The target is an EcsC family protein from Planctomycetota, possibly just one domain of it.

Target sequence: MNDESASSSSWLVHQWVIAGIISAGARFVPIPFVDEQVQKRCRRFVVQQTLVAHRSSLTSEDLASFYSTDSGCLGGCLGMVVRAPLKLLLFPIRKIVTIFTSVRGVPLEIMRTVLIGRTLDRYLETGWLSKTTLKEDGLPSRAMQMRTAFEIAYAQMDWRTLRAAMSDALGTVDQWKAAAVSGAQKVFAHNEEAVEQTESIPAIEASANKVQSVLKRSETLALFAEFDHRFDEAIQDLRKNVHP

Starting nanobody, numbered sequentially along the chain: QVQLQESGGGLVQAGGSLRLSCAASGRTYEIFPMGWFRQAPGKEREFVATISLDGEKTYYTDSVKGRFTISRDNAKNTVYLQMNSLKPDDTAVYYCAAPRGATYFYYRPEEYDYWGQGTQVTVSS

Structure prediction before any mutation:
């Protein structure tokens, strides 16, 4: 058995899940814009941990457009619109934004955070992402290509069964919501490094274990394989339609 | 569509060397790792080696470590397998393969969608 099959180690996945729980918990903090700031910091933490696991020379700043939380994608999507095929523009980005404004979005925020880490991990393993290859003549940056492909693939998925499974799993952990709010406040007060410190909160750790067990189910793995396939196709479509 | 064509196989005496080439043609995919597999008569296809796009990550099955070297030339869309110190047990049809997407399981043939026709390597005693 090849040790590389464990490069997304159980530890790294656990870190992604913790960040996802904290990010989702920020939705319950009753202070304007806290959720956006915590979400941004949680995504940066995920990217940073994944880059460290690969010993990459990239920084989280190099990949900012991939995991950005800016609504409407104005800074990045406008660049993709200029260079992307028009059929990608028919995608209803509005559906993705709407998901983040509802209570039903908690499991989906966890899933999105985990998928950001997982997708970056896959593409770092291929060798496609390096300091010298991020910018390409005649194409958007590779970080932005990944952002566009992510949004396309994510919006094409039927997440209903996984959302229900994650809601059920979180519901088995007493006070997970209060713990996630506490963790979100800690991240807001400090920075993304505080995400690591929330692991010491027992309800966060219990929630992460429950979510991680859901992520290991065969039906979840099949959904992630479908997402991966759609993501990889979107990347290829973006690249073949810009230059022959 | 990616098309893969192997070359460089043949008959060699034990202890000898061969260099296999795998040229990709058509629209070249620049995103995903490429690998070498082999199939001896009466056996299942087995993983030999894989290389990441930037050449920085290489993986080998245990029986070829230290003897085989995988490399790539992205300007020519070609992957190479340098095979030194060949043994009769290395006799097989060697296949070049490319996955359709990014995968963690480089050693599994089912993760690869594009295959060459194979090139015969025969190592005599």
């Amino acid at each position: 058995m090849n040790d590389e099959s464990a490069s997304s180690s159980s530890w790294l996945v656990h870190q992604w899940v913790i960040a996802g729980i904290i990010s989702a918990g920020a939705r319950f903090v009753p202070i304007p814009f806290v959720d956006e700031q915590v979400q941004k910091r949680c995504r940066r933490f995920v990217v940073q941990q994944t880059l460290v696991a690969h010993r990459s020379s990239l920084t989280s700043e190099d990949l900012a457009s991939f995991y950005s939380t800016d609504s409407g994608c104005l800074g990045g999507c406008l660049g993709m619109v200029v260079r992307a095929p028009l059929k990608l523009l028919l995608f209803p980005i509005r559906k993705i934004v709407t998901i983040f404004t509802s209570v039903r979005g908690v499991p989906l925020e966890i899933m999105r955070t985990v998928l950001i880490g997982r997708t970056l991990d896959r593409y770092l393993e291929t060798g496609w992402l390096s300091k010298t290859t991020l910018k390409e003549d005649g194409l958007p940056s590779r970080a932005m290509q990944m952002r566009t492909a992510f949004e396309i693939a994510y919006a094409q998925m039927d997440w209903r069964t996984l959302r229900a499974a994650m809601s059920d799993a979180l519901g088995t952990v007493d006070q997970w919501k209060a713990a996630a709010v506490s963790g979100a406040q800690k991240v807001f007060a400090h920075n993304e490094e505080a995400v690591e410190q929330t692991e010491s909160i027992p309800a966060i750790e219990a929630s992460a274990n429950k979510v991680q067990s859901v992520l290991k189910r065969s039906e979840t793995l099949a959904l992630f394989a479908e997402f991966d396939h759609r993501f990889d196709e979107a990347i290829q479509d973006l690249r073949k339609n810009v230059h022959p | 569509q990616v098309q893969l064509q192997e070359s460089g196989g043949g008959l060699v005496q034990a202890g000898g060397s061969l260099r296999l080439s795998c040229a990709a043609s058509g629209r070249t995919y620049e995103i995903f790792p490429m690998g070498w597999f082999r199939q001896a008569p009466g056996k299942e296809r087995e993983f030999v080696a894989t290389i990441s796009l930037d050449g920085e990550k290489t993986y080998y099955t245990d029986s070829v470590k230290g003897r085989f070297t995988i490399s790539r030339d992205n300007a020519k869309n070609t992957v190479y397998l340098q095979m030194n110190s060949l043994k009769p047990d290395d006799t097989a049809v060697y296949y070049c393969a490319a996955p359709r997407g990014a995968t963690y399981f480089y050693y599994r043939p089912e993760e690869y969608d594009y295959w060459g026709q194979g090139t015969q390597v025969t190592v005599s005693s």

All structures and binding outcomes here were computed, not measured.

The first design, F32D+Y106L, was predicted to bind worse than the starting nanobody. F32 in CDR1 had rested against target Y123, while Y106 in CDR3 had no regular partner. The variant could not be placed reliably on the target, perhaps because a carboxylate is a poor substitute for a ring beside an aromatic surface.

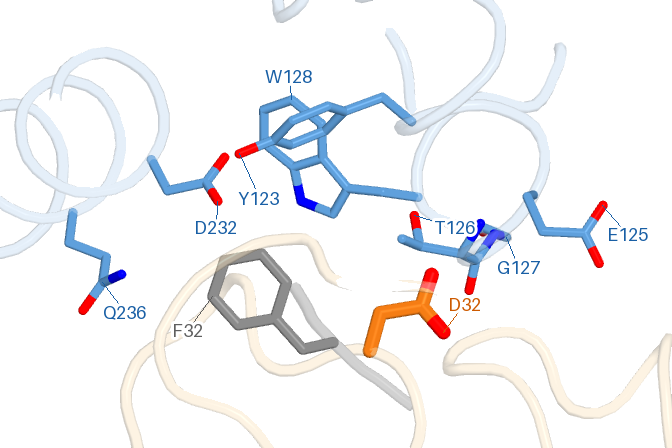
F32D overlaid on the parent's pose near target Y123 and W128, with the old side chain gray, the new one orange and target residues blue. Dashes in these pictures mark polar contacts in a single prediction; only those that persist from model to model count as bonds in the text.

There was reason to expect weaker binding from A102S+F105Y. In CDR3, A102 had nestled against target R122 and Y123, its backbone hydrogen-bonded to R122, and F105 had made no consistent contact. No convincing complex emerged. A hydroxyl may be unwelcome in the snug site at 102, though either change could have been responsible.

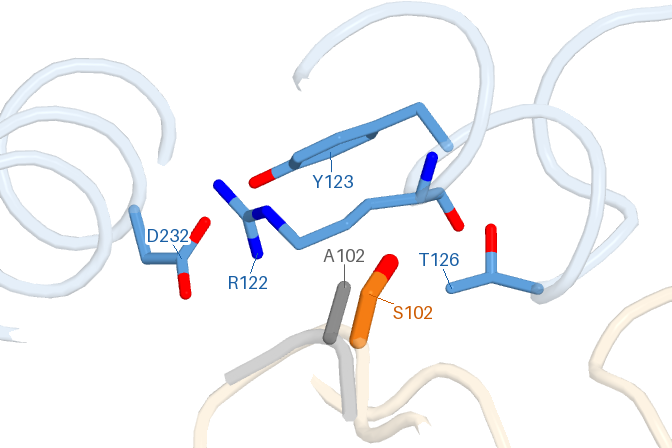
A102S overlaid on the parent's pose, beside target R122 and Y123.

D54E+K57T+Y59R+A102L seemed unfavorable to modelled binding. Three changes fell in CDR2, where D54 had touched target G127, K57 had hydrogen-bonded to the backbone of target L124, and Y59 to target E125. Threonine probably lacked lysine's reach, and leucine may have crowded position 102, but the pose was too uncertain to tell.

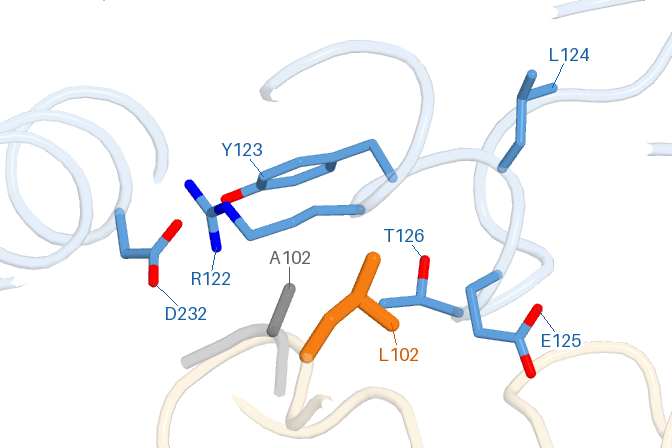
A102L overlaid on the parent's pose, near target R122, Y123 and T126.

Following F32L+R100A, the predicted complex was less stable. The changes replaced the ring against target Y123 and shortened CDR3's R100, whose backbone had bonded to target Q236. Alanine can make the same backbone bond, so that contact does not readily explain why the binding mode became uncertain.

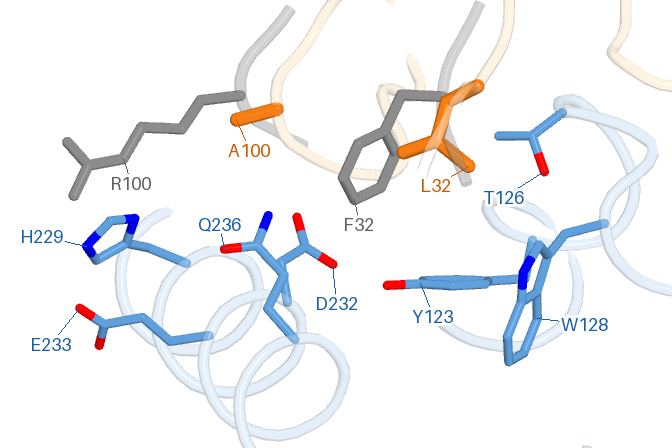
F32L and R100A, with target Y123, W128 and Q236.

For E30M+R100K+G101N+Y106R, the prediction was worse binding. Binder E30 and Y106 had lacked steady partners, G101 had only grazed target D232, and R100 had bonded through its backbone. Losing glycine's flexibility may have disturbed CDR3, but with no dependable pose the cause stayed open.

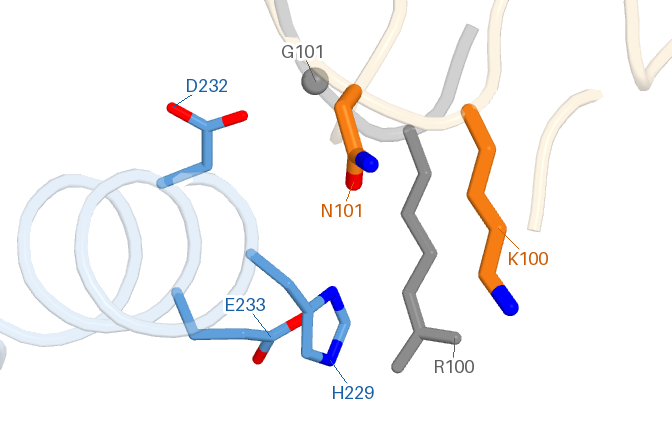
G101N and R100K, near target H229, D232 and E233.

F32L+Y104R was expected to make binding much stronger. In CDR3, Y104 had hydrogen-bonded to target D121 and lain against D121 and R122. Arginine instead formed salt bridges with both D121 and E125, a natural fit for neighboring carboxylates. The pose shifted, binder Y59 reached target M1, and L32 kept no steady contact. Since F32L had also appeared in a losing design, the arginine was the likelier source of the gain, although it was never tested alone. This design became the parent.

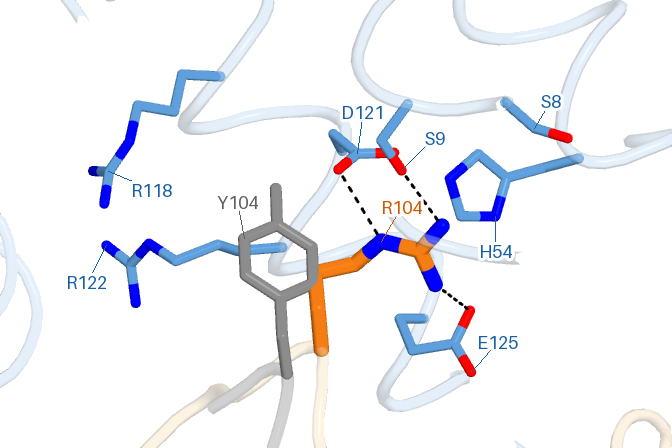
Y104R, with target D121, R122 and E125.

Placed in the new parent, R100A+T103S+R104Y+R108P appeared highly unfavorable to predicted binding. Binder R100 and T103 had only brushed the target, but R104 had paired with target D121 and E125, and R108 with target D3. Stripping three arginines from CDR3 plausibly removed its electrostatic hold, and no credible pose remained.

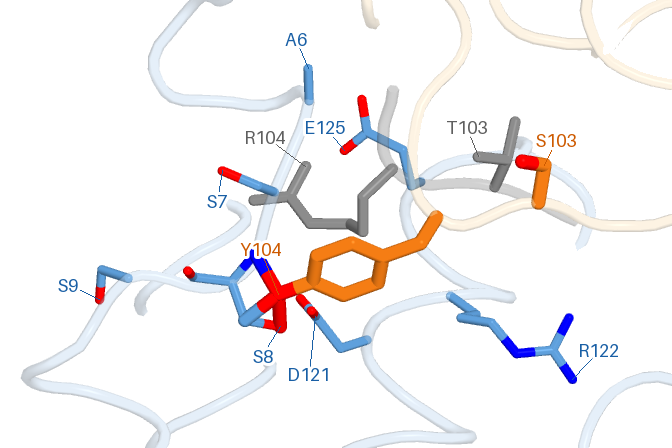
R104Y and T103S, near target D121, R122 and E125.

With R27F+S52E, the computed complex was far less stable and its arrangement unclear. R27 in CDR1 had only skimmed target K240, and S52 in CDR2 had sat lightly against target E125, T126 and G127. Such faint contacts explain little, although glutamate at 52 would bring bulk and a like charge close to E125.

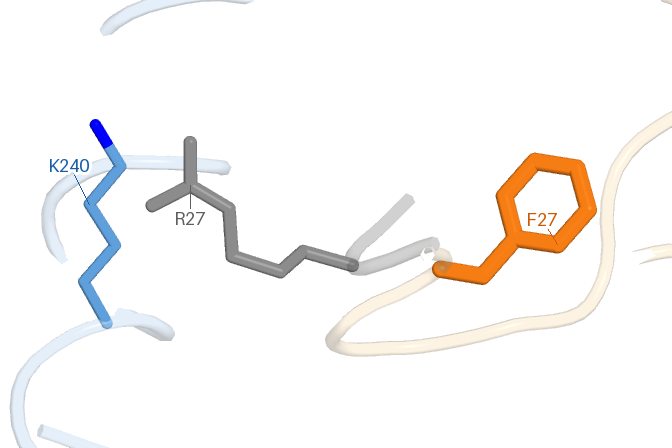
R27F overlaid on the parent's pose, beside target K240.

The predicted consequence of D54H+Y107N was much worse binding. Binder D54 had lain against target G127, and Y107 in CDR3 against target M1. Histidine may have fitted poorly beside the target loop, and asparagine offers methionine little nonpolar surface. The model found no settled pose to distinguish these possibilities.

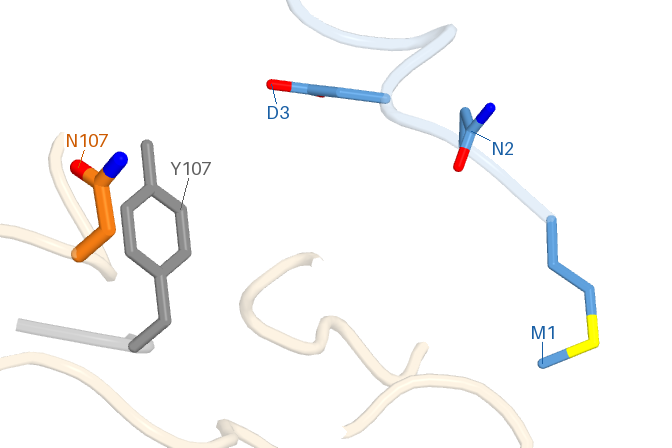
Y107N, with target M1, N2 and D3.

There were grounds to expect far weaker binding from S52R+A102F+R104K+Y106P. Large side chains replaced binder S52, near target T126, and A102, against target R122 and Y123. Lysine kept the charge at 104 but lost the broad guanidinium group that had bridged two acids, and proline replaced a ring touching target E125. Any of these might explain the lack of a reliable pose.

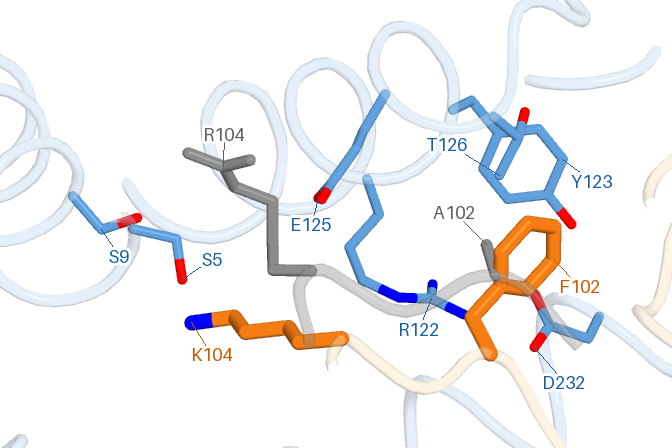
A102F and R104K, near target R122, Y123 and E125.

P33A+T58K+P99L+Y106F looked favorable to modelled binding. Binder P33 gave up its contact with target T126, and positions 58 and 99 had no steady partner before or after. At 106, tyrosine had lain against target E125, whereas phenylalanine met target M1, a better match for a nonpolar ring. In CDR1, Y29 gained contacts with target R239 and H243, and the backbone of E30 bonded to target Q236. Binder L53 lost target G127, and K57 lost target H54. Removing two prolines may have let the loops resettle, but no single change could be credited, and all four were carried forward.

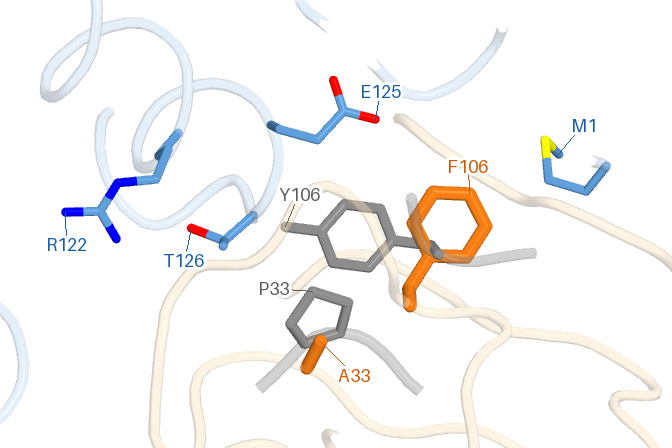
Y106F and P33A, with target M1, E125 and T126.

After L32H+D54Q+G101H+R104L, the predicted complex was much less stable, with no trustworthy pose. In this parent, binder L32 had lain among target Y123, T126 and W128, while D54 touched target G127 and G101 grazed target D232. R104 had paired with target D121 and bonded to the backbone of target A6, neither of which a leucine side chain can do. A polar histidine at 32 may have added to the cost.

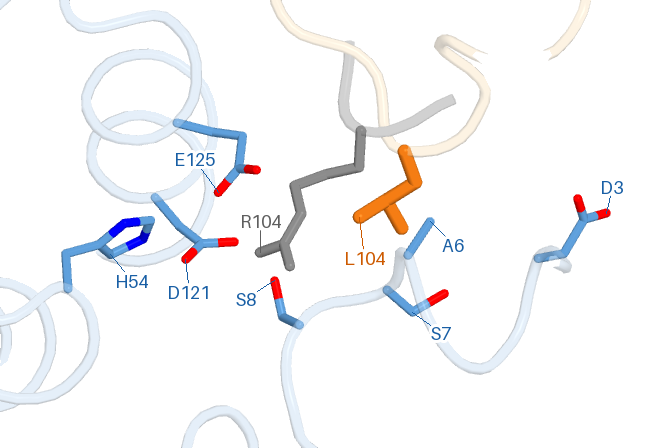
R104L overlaid on the parent's pose, near target A6, D121 and E125.

For Y59R+F105Y, binding was predicted to improve. Binder Y59 had touched target M1 and hydrogen-bonded to target E125. Arginine made a salt bridge with E125, plausibly a firmer link, while the ring at 105 stayed against target D3. Binder K57 moved its backbone partner from target L124 to H54, and R104 lost its packing against target A6. Both changes had appeared in losing designs, so their value apparently depended on the accompanying changes or the parent. This design became the parent.

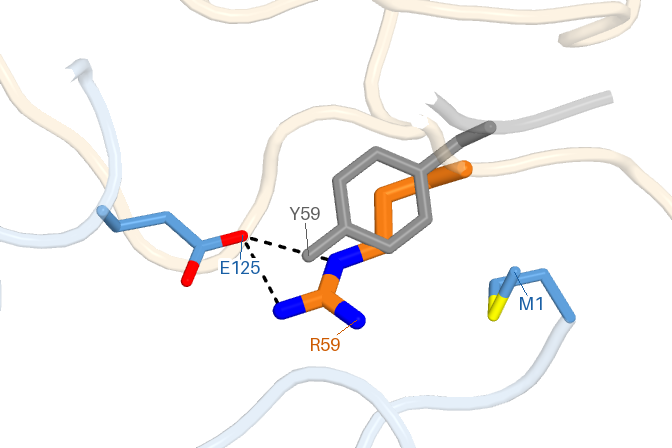
Y59R, with target M1 and E125.

R59K+Y107V was expected to weaken binding. Lysine at 59 paired with target D3 instead of E125. Binder Y107 had covered target M1, N2, D3 and A6 and hydrogen-bonded to both the backbone and side chain of D3, whereas valine, short and without a hydroxyl, held no steady contact. Binder F106 moved from target M1 to E125, R108 lost its bridge to D3, and K57 its bond to H54. The hold on the target's N-terminus seemed to have loosened, and the parent was kept.

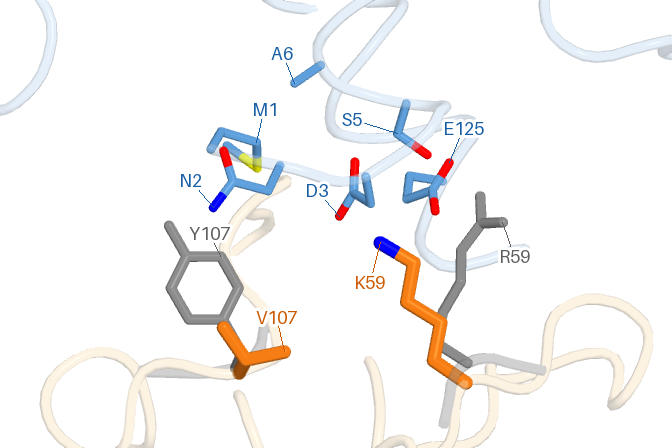
Y107V and R59K, with target M1, D3 and E125.

The best design carried F32L+P33A+T58K+Y59R+P99L+Y104R+F105Y+Y106F. It was predicted to bind far better than the starting nanobody, with a confidently modelled interface.

Final sequence: QVQLQESGGGLVQAGGSLRLSCAASGRTYEILAMGWFRQAPGKEREFVATISLDGEKKRYTDSVKGRFTISRDNAKNTVYLQMNSLKPDDTAVYYCAALRGATRYFYRPEEYDYWGQGTQVTVSS

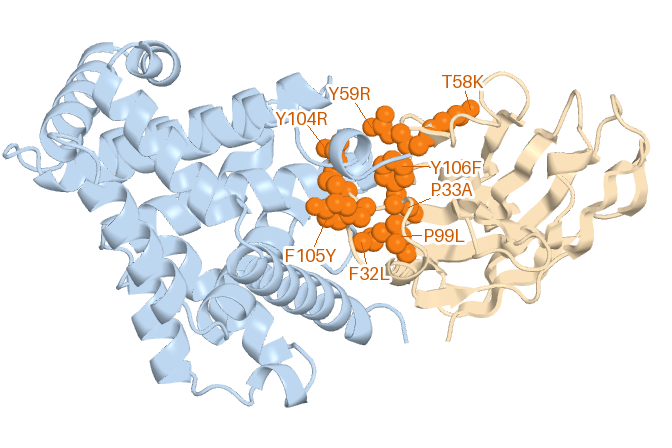
The final complex, with the target pale blue, the binder pale orange and side chains that differ from the start as orange spheres.

Overall, the predictions favored arginines facing the target's acids: binder R104 at D121 and E125, R59 at E125, R108 at D3 and R100 at E233. They also favored aromatic rings at binder positions 105 to 107 over the target's N-terminus, especially a tyrosine at 107 able to bond with D3. Binder L32 supplied a nonpolar side chain against target Y123 and W128. Small residues at binder 52 and 102 accompanied close backbone hydrogen bonds, from L53 to target T126 and from A102 to target R122 and D232.

The predictions disfavored designs that replaced R104 or R59, even with lysine, shortened Y107, put a polar residue at 32, enlarged S52 or A102, or altered D54 or G101. Every design combined several changes, so these preferences are inferences rather than isolated effects.